The binder covers a methionine-rich surface on an SRPBCC family protein from Acidobacteriota. A helical stretch and neighbouring strands supply most of this greasy patch, and a lysine-bearing loop lies beside it.

The target sequence is: MTSIKTATASLPISAEALYTFLADLSKHRAFLEPAAMSFQGTADAHSYVIEVMGMKMPQELVAKTRTPGQLVSLVPGAKKMFDHELRFEIAAAGAGSTLRLVDEADIPMMMQMMGAEKLLQGQLDTALARIQELAANGGLA

The starting design, a 63-residue minibinder, is: SSSSDESELMYFAYAAAFIRRLRREYRAARRRGGEDSEEARRIRRKLRLAEKLYRERYRRYLN

All structures and outcomes here are computed, so each verdict describes the quality of a predicted interface, untested by experiment.

The binder's first helix runs from target loop A78 to M81, past the strand region around V52 to P58, to the helical methionines M110, M113 and M114. Its second helix lies against target M109, M110 and M113. Each design mutates the running best, which to begin with is the starting sequence.

The first design is S3P/M10R. Binder S3 only grazes target A78, while M10 rests on target P58 and M81. The pair scores above the start and becomes the running best. P3 now sits against A78, R10 keeps the P58 contact, and binder S7 gains a hydrogen bond to the backbone of target K79. Proline may steady the beginning of the helix, and arginine may suit a partly exposed position, but their contributions cannot be separated.

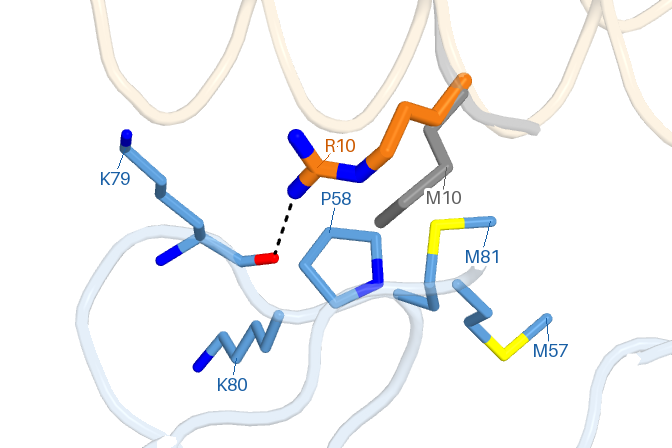
M10R is shown with the old side chain in gray, the new one in orange, and target M57, P58, K79, K80 and M81 in blue. These views use one predicted model apiece and draw its polar contacts as dashes; the text follows the consensus of the predictions, so the two can differ.

Y11L replaces a binder tyrosine that lies against target M81 and M110. Predicted affinity is far lower, and the tyrosine stays. The mutant cannot be placed on the target with any confidence, so there are no new contacts to interpret. Perhaps leucine lacks the reach and flat face that the ring offers to methionines.

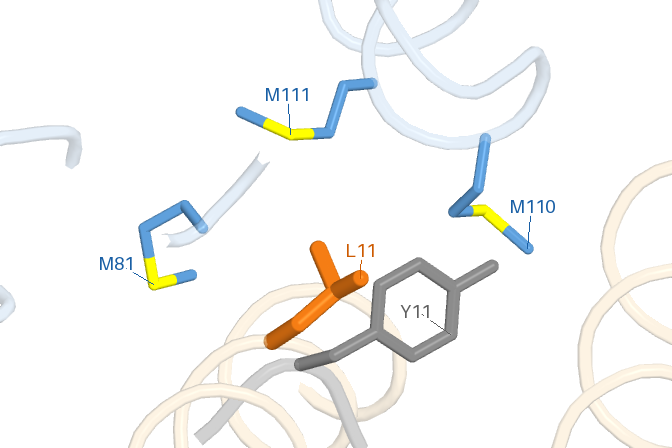
Y11L is shown beside target M81, M110 and M111.

S7N changes the serine that hydrogen-bonds to the backbone of target K79 and K80. The modelled interface improves, and N7 is carried forward. The asparagine bonds to the backbone of A78 and K80 and leans on K79. Elsewhere, binder R21 meets target M53, and binder E6 gives up its salt bridge to K79. The amide probably fits the loop backbone better than the short hydroxyl, and the salt bridge appears dispensable.

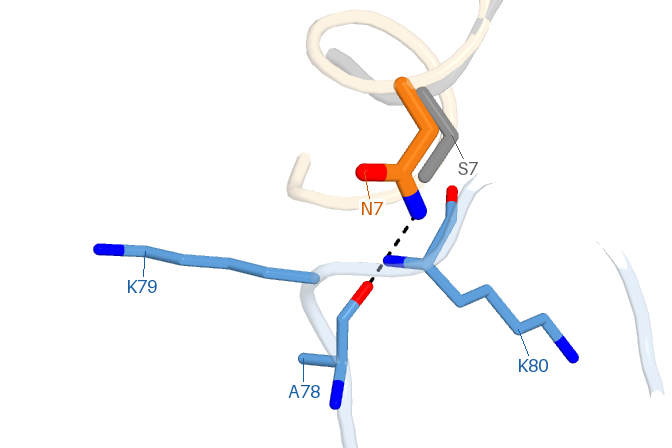
S7N appears next to target A78, K79 and K80.

Next is Y14L, at a tyrosine whose partner in the running best is target M55. This design is superior by the score and takes over as the running best. L14 nestles among target V52, M53 and M114, while binder A13 picks up M55 and Y11 reaches target M111. Binder R10 and Y11 both leave target M81. A compact aliphatic side chain seems to let the helix settle more snugly between the target's strands and helix.

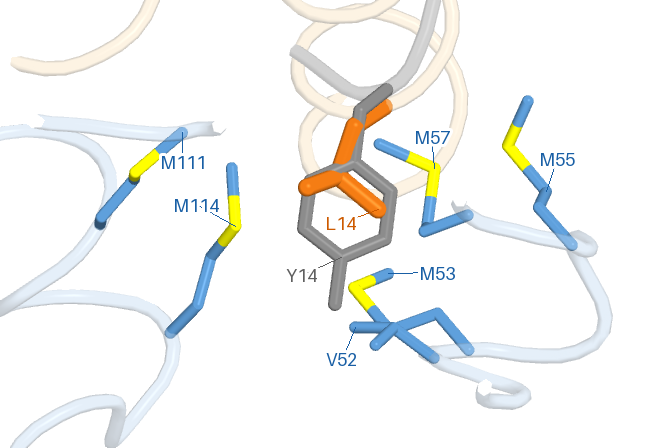
Y14L is shown among target V52, M53, M55, M57, M111 and M114.

L14M/A15Q alters that leucine, with its contacts to target V52, M53 and M114, and the adjacent alanine, which touches target M110. It scores far below the running best. M14 trades M53 for target M55 and M57, and Q15 remains on M110. Further along, binder P3 loses target A78, and N7 loses its backbone hydrogen bonds. Extra bulk may lever the helix off the loop, though either mutation could be responsible.

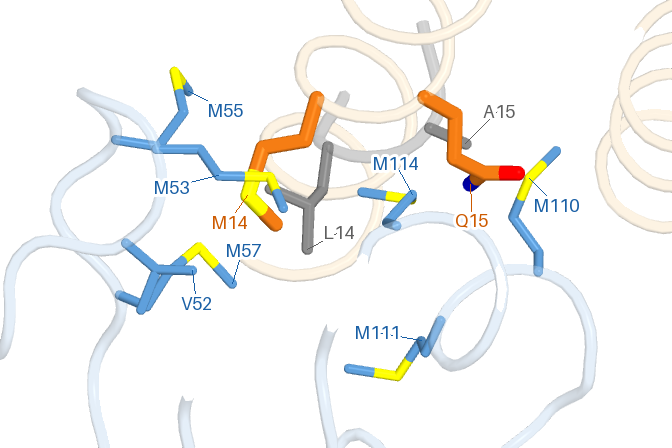
L14M/A15Q is drawn with target V52, M53, M55, M57, M110, M111 and M114.

In R21Q/K46E, the arginine being replaced now only brushes target M53, and the lysine lies along target M113. The combination is predicted to be harmful and is dropped. Q21 stays marginal and E46 hardly reaches M113, although binder N7 and Y11 add contacts with target K79 and M81, respectively. Lysine's long hydrocarbon stem may be a better partner for methionine than glutamate's shorter one, but K46E is not tested alone.

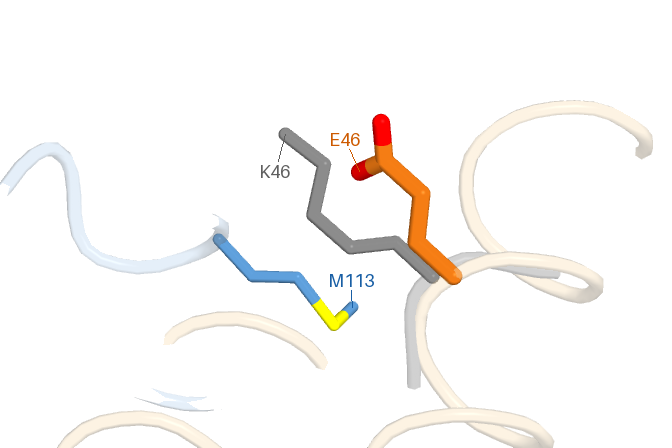
K46E is shown opposite target M113.

A15F puts an aromatic ring where the binder's methyl group meets target M110. The modelled interface deteriorates sharply. F15 touches both M110 and M114, and binder L14 adds target M55, yet P3 and N7 let go of target A78, and N7 no longer rests against K80. The ring plausibly acts as a wedge, gaining local contact at the expense of the loop.

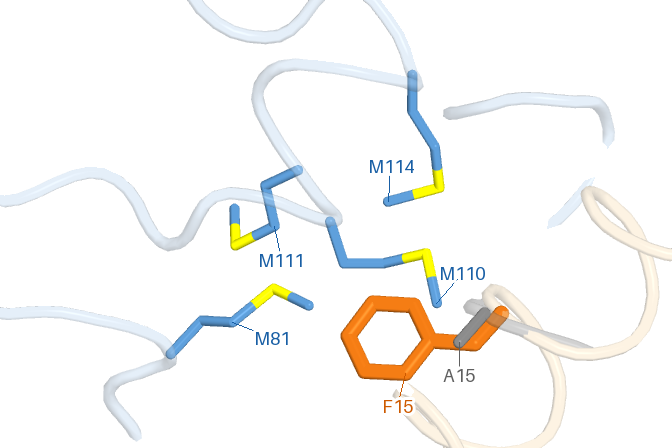
A15F appears with target M81, M110, M111 and M114.

A15E gives the same alanine, beside target M110, a carboxylate. The result is inferior by the score. E15 still touches M110, and binder Y11 and L14 find additional methionines, but the P3 contact and the N7 hydrogen bonds to the target loop disappear. This again suggests that a larger residue here shifts the helix.

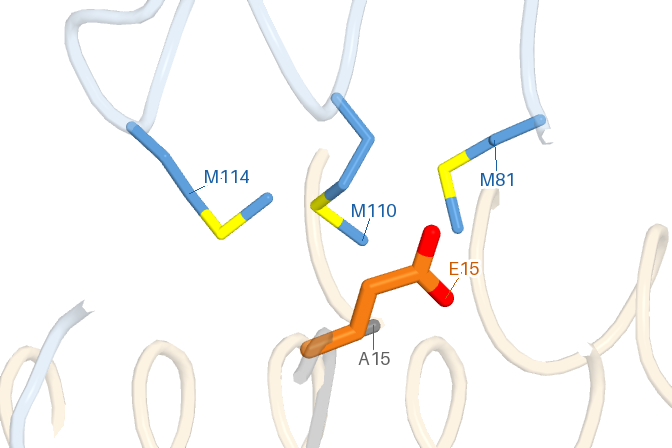
A15E is shown near target M81, M110 and M114.

On the second helix, A50I enlarges another alanine that faces target M110. Predicted affinity is much lower, so A50 is retained. The isoleucine contacts M110 and M113, and although several contacts appear elsewhere, binder F18 loses M110. A branched side chain probably crowds a methionine that the two helices otherwise share.

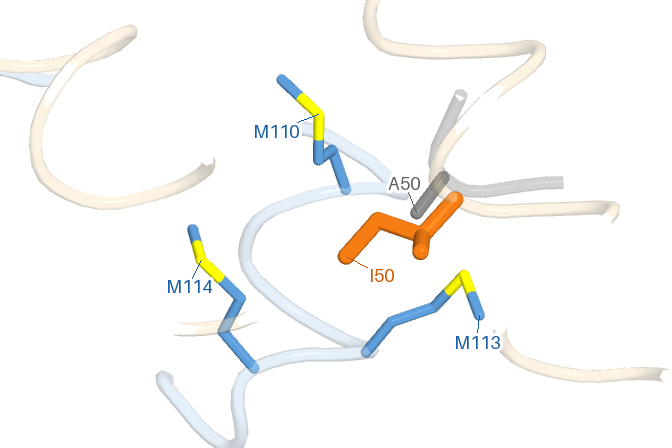
A50I is drawn against target M110, M113 and M114.

A15M swaps the first-helix alanine on target M110 for a flexible, nonpolar chain. This design falls far below the running best in score. M15 keeps the M110 contact, and binder Y11 and L14 gain target M81 and M55, but P3 and N7 again detach from A78. Since even a pliable hydrophobic residue fares badly, size is the likely problem at position 15.

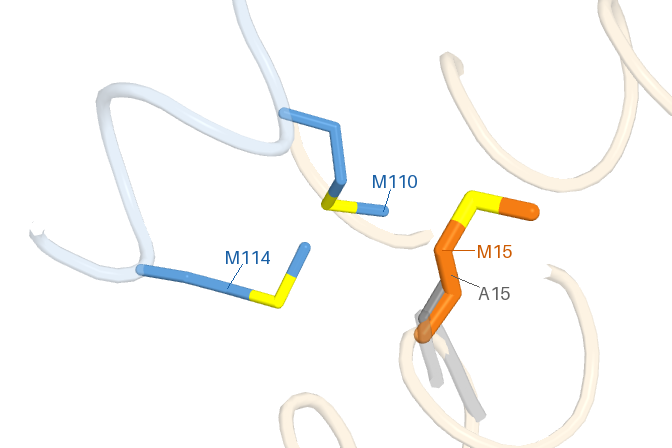
A15M is shown with target M110 and M114.

N7Q/R10E lengthens the asparagine bonded to the backbone of target A78 and K80, and reverses the charge of the arginine lying over target M57 and P58. Predicted affinity is lower, and neither mutation is kept. E10 preserves the arginine's contacts, whereas Q7 touches K80 without the hydrogen bonds. An extra methylene may put the amide out of register, though the new negative charge could also matter.

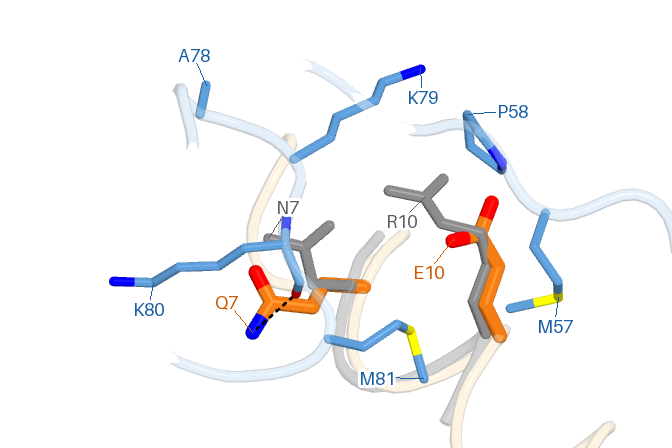
N7Q/R10E appears alongside target M57, P58 and A78 through M81.

A50E introduces an acid at the second-helix alanine that contacts target M110. It is predicted to be very harmful. No reliable arrangement of the complex emerges, so contacts cannot explain the result. Together with A50I, it suggests that there is little room here, and burying a charge among methionines would add to the cost.

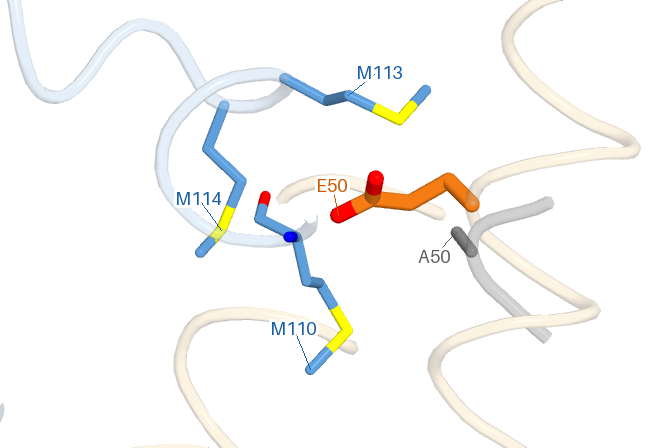
A50E is shown by target M110, M113 and M114.

Y11E/L49F changes the tyrosine spanning target M110 and M111 and a leucine resting on target M113. The design is markedly inferior by the score. E11 only skims M111, while F49 holds on to M113. Losing the ring's cover over the methionines is the likelier cause, but the bulkier residue at 49 may contribute.

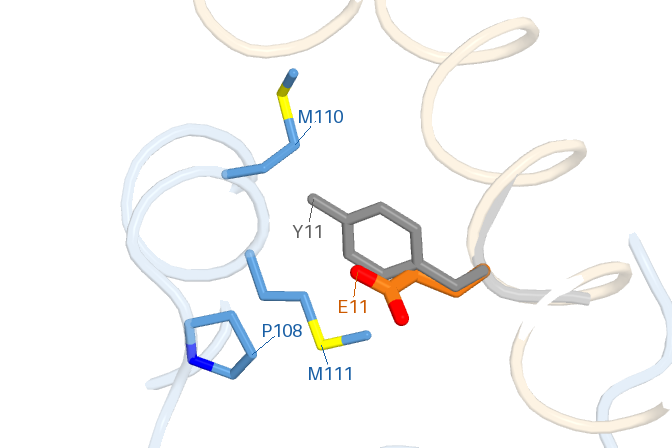
Y11E is drawn with target P108, M110 and M111.

Y11R/L53V replaces the same tyrosine on M110 and M111, along with the binder leucine that covers target M109 and M110. The modelled interface deteriorates greatly. R11 hydrogen-bonds to the backbone of target M81 and touches M111 but leaves M110, and V53 no longer reaches M109. The new bond apparently cannot make up for thinner nonpolar packing at the mutated sites.

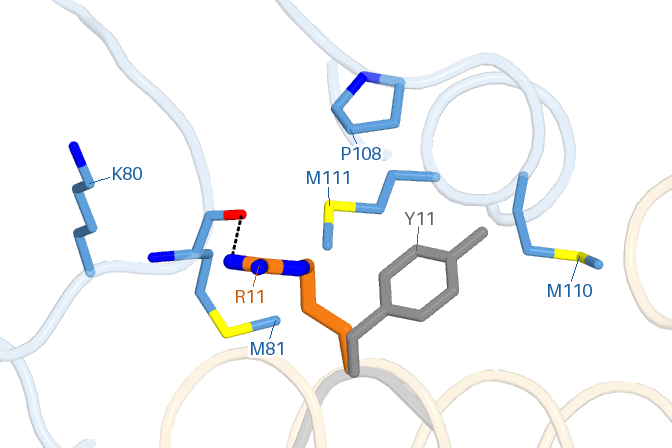
Y11R is shown amid target K80, M81, P108, M110 and M111.

N7R places a long, charged side chain where asparagine bonds to the backbone of target A78 and K80. It scores below the running best. R7 lies against K80 and M81 without those bonds, and binder Y11 loses target M111. As with glutamine, a longer residue seems unable to reproduce asparagine's fit to the loop.

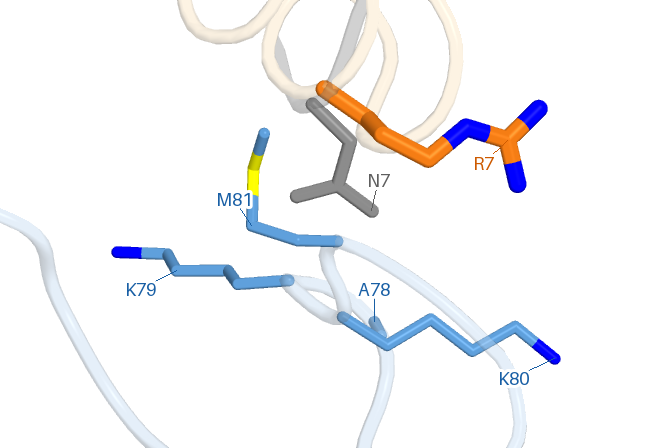
N7R appears beside target A78, K79, K80 and M81.

F18L/K46E combines a mutation of the phenylalanine surrounded by target M53, M110, M113 and M114 with one of the lysine on M113. Predicted affinity comes out far lower. L18 retains the helical methionines, but neither it nor binder L14 holds M53, and E46 has little contact with M113. The two mutations may each loosen the packing around this methionine cluster.

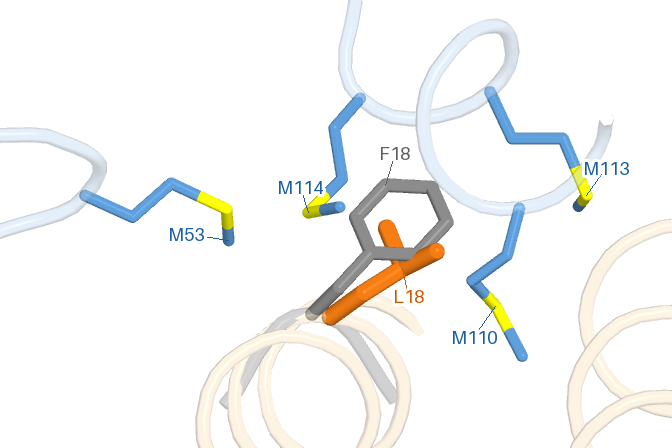
F18L is shown among target M53, M110, M113 and M114.

Y11F/Y54F removes the hydroxyls from binder Y11, on target M110 and M111, and Y54, at the fringe of M110. The pair is predicted to be harmful, and both tyrosines remain. The phenylalanines make the same contacts as before, and binder L14 gains target M55, so the contacts offer no clear explanation.

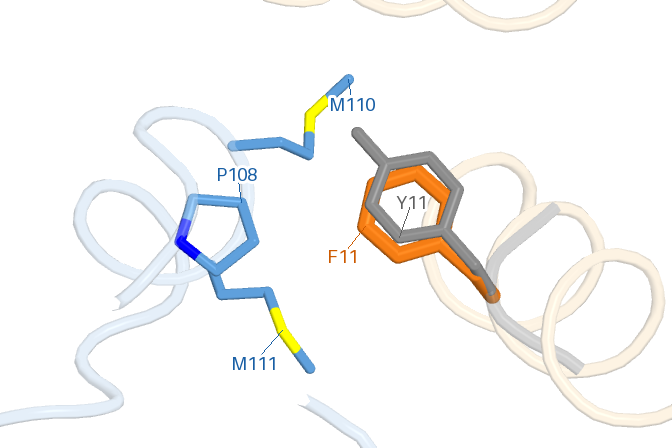
Y11F is drawn next to target P108, M110 and M111.

F18L alone replaces the ring that touches target M53, M110, M113 and M114. It is inferior by the score. L18 reaches the same methionines, but binder L14 shifts from M53 to target M57. The larger ring probably fills this space better and helps keep L14 seated. The drop is smaller than with F18L/K46E, which suggests that K46E carries its own penalty.

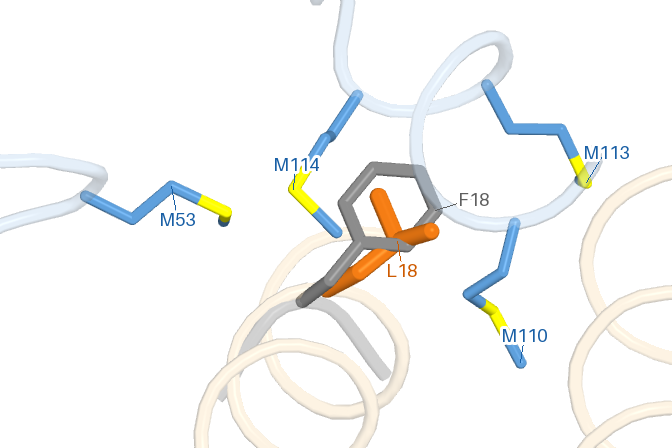
The single mutation F18L appears with target M53, M110, M113 and M114.

The best design overall is S3P/S7N/M10R/Y14L, which scores far above the start and has a confidently predicted interface.

Its sequence is: SSPSDENELRYFALAAAFIRRLRREYRAARRRGGEDSEEARRIRRKLRLAEKLYRERYRRYLN

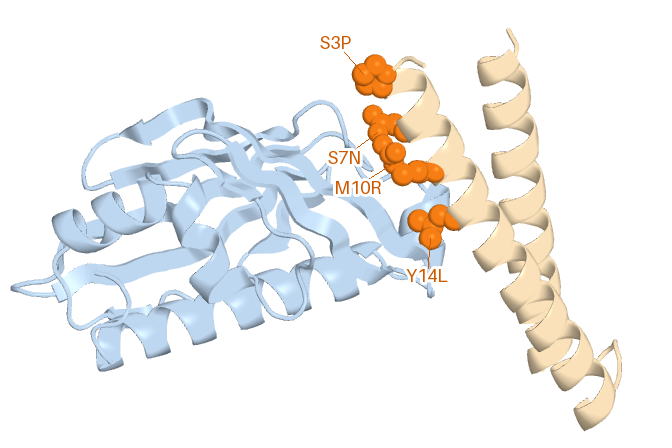
The whole final complex is shown with the target in pale blue, the binder in pale orange, and the side chains that differ from the start as orange spheres.

For this target, the predictions favor a closely fitted nonpolar face over the methionines, together with a polar hold on the adjacent loop. On the binder's first helix, that means tyrosine at 11 against target M110 and M111, leucine at 14 against V52, M53 and M114, and phenylalanine at 18 within the methionine cluster. Asparagine is the preferred residue at 7, where it bonds to the backbone of target A78 and K80. Proline at 3 and arginine at 10 are favored as a pair. On the second helix, K46, L49 and L53 lay hydrocarbon over target M109, M110 and M113, although the evidence for each comes from paired mutations.

Binder positions 15 and 50, both facing target M110, do best as alanine, with every larger residue tried lowering predicted affinity. The models also argue against removing the rings at 11 and 18, lengthening the side chain at 7, and placing glutamate against the methionines. Added contact at one site is not expected to help when it pulls the binder away from the loop or displaces a well-seated neighbour.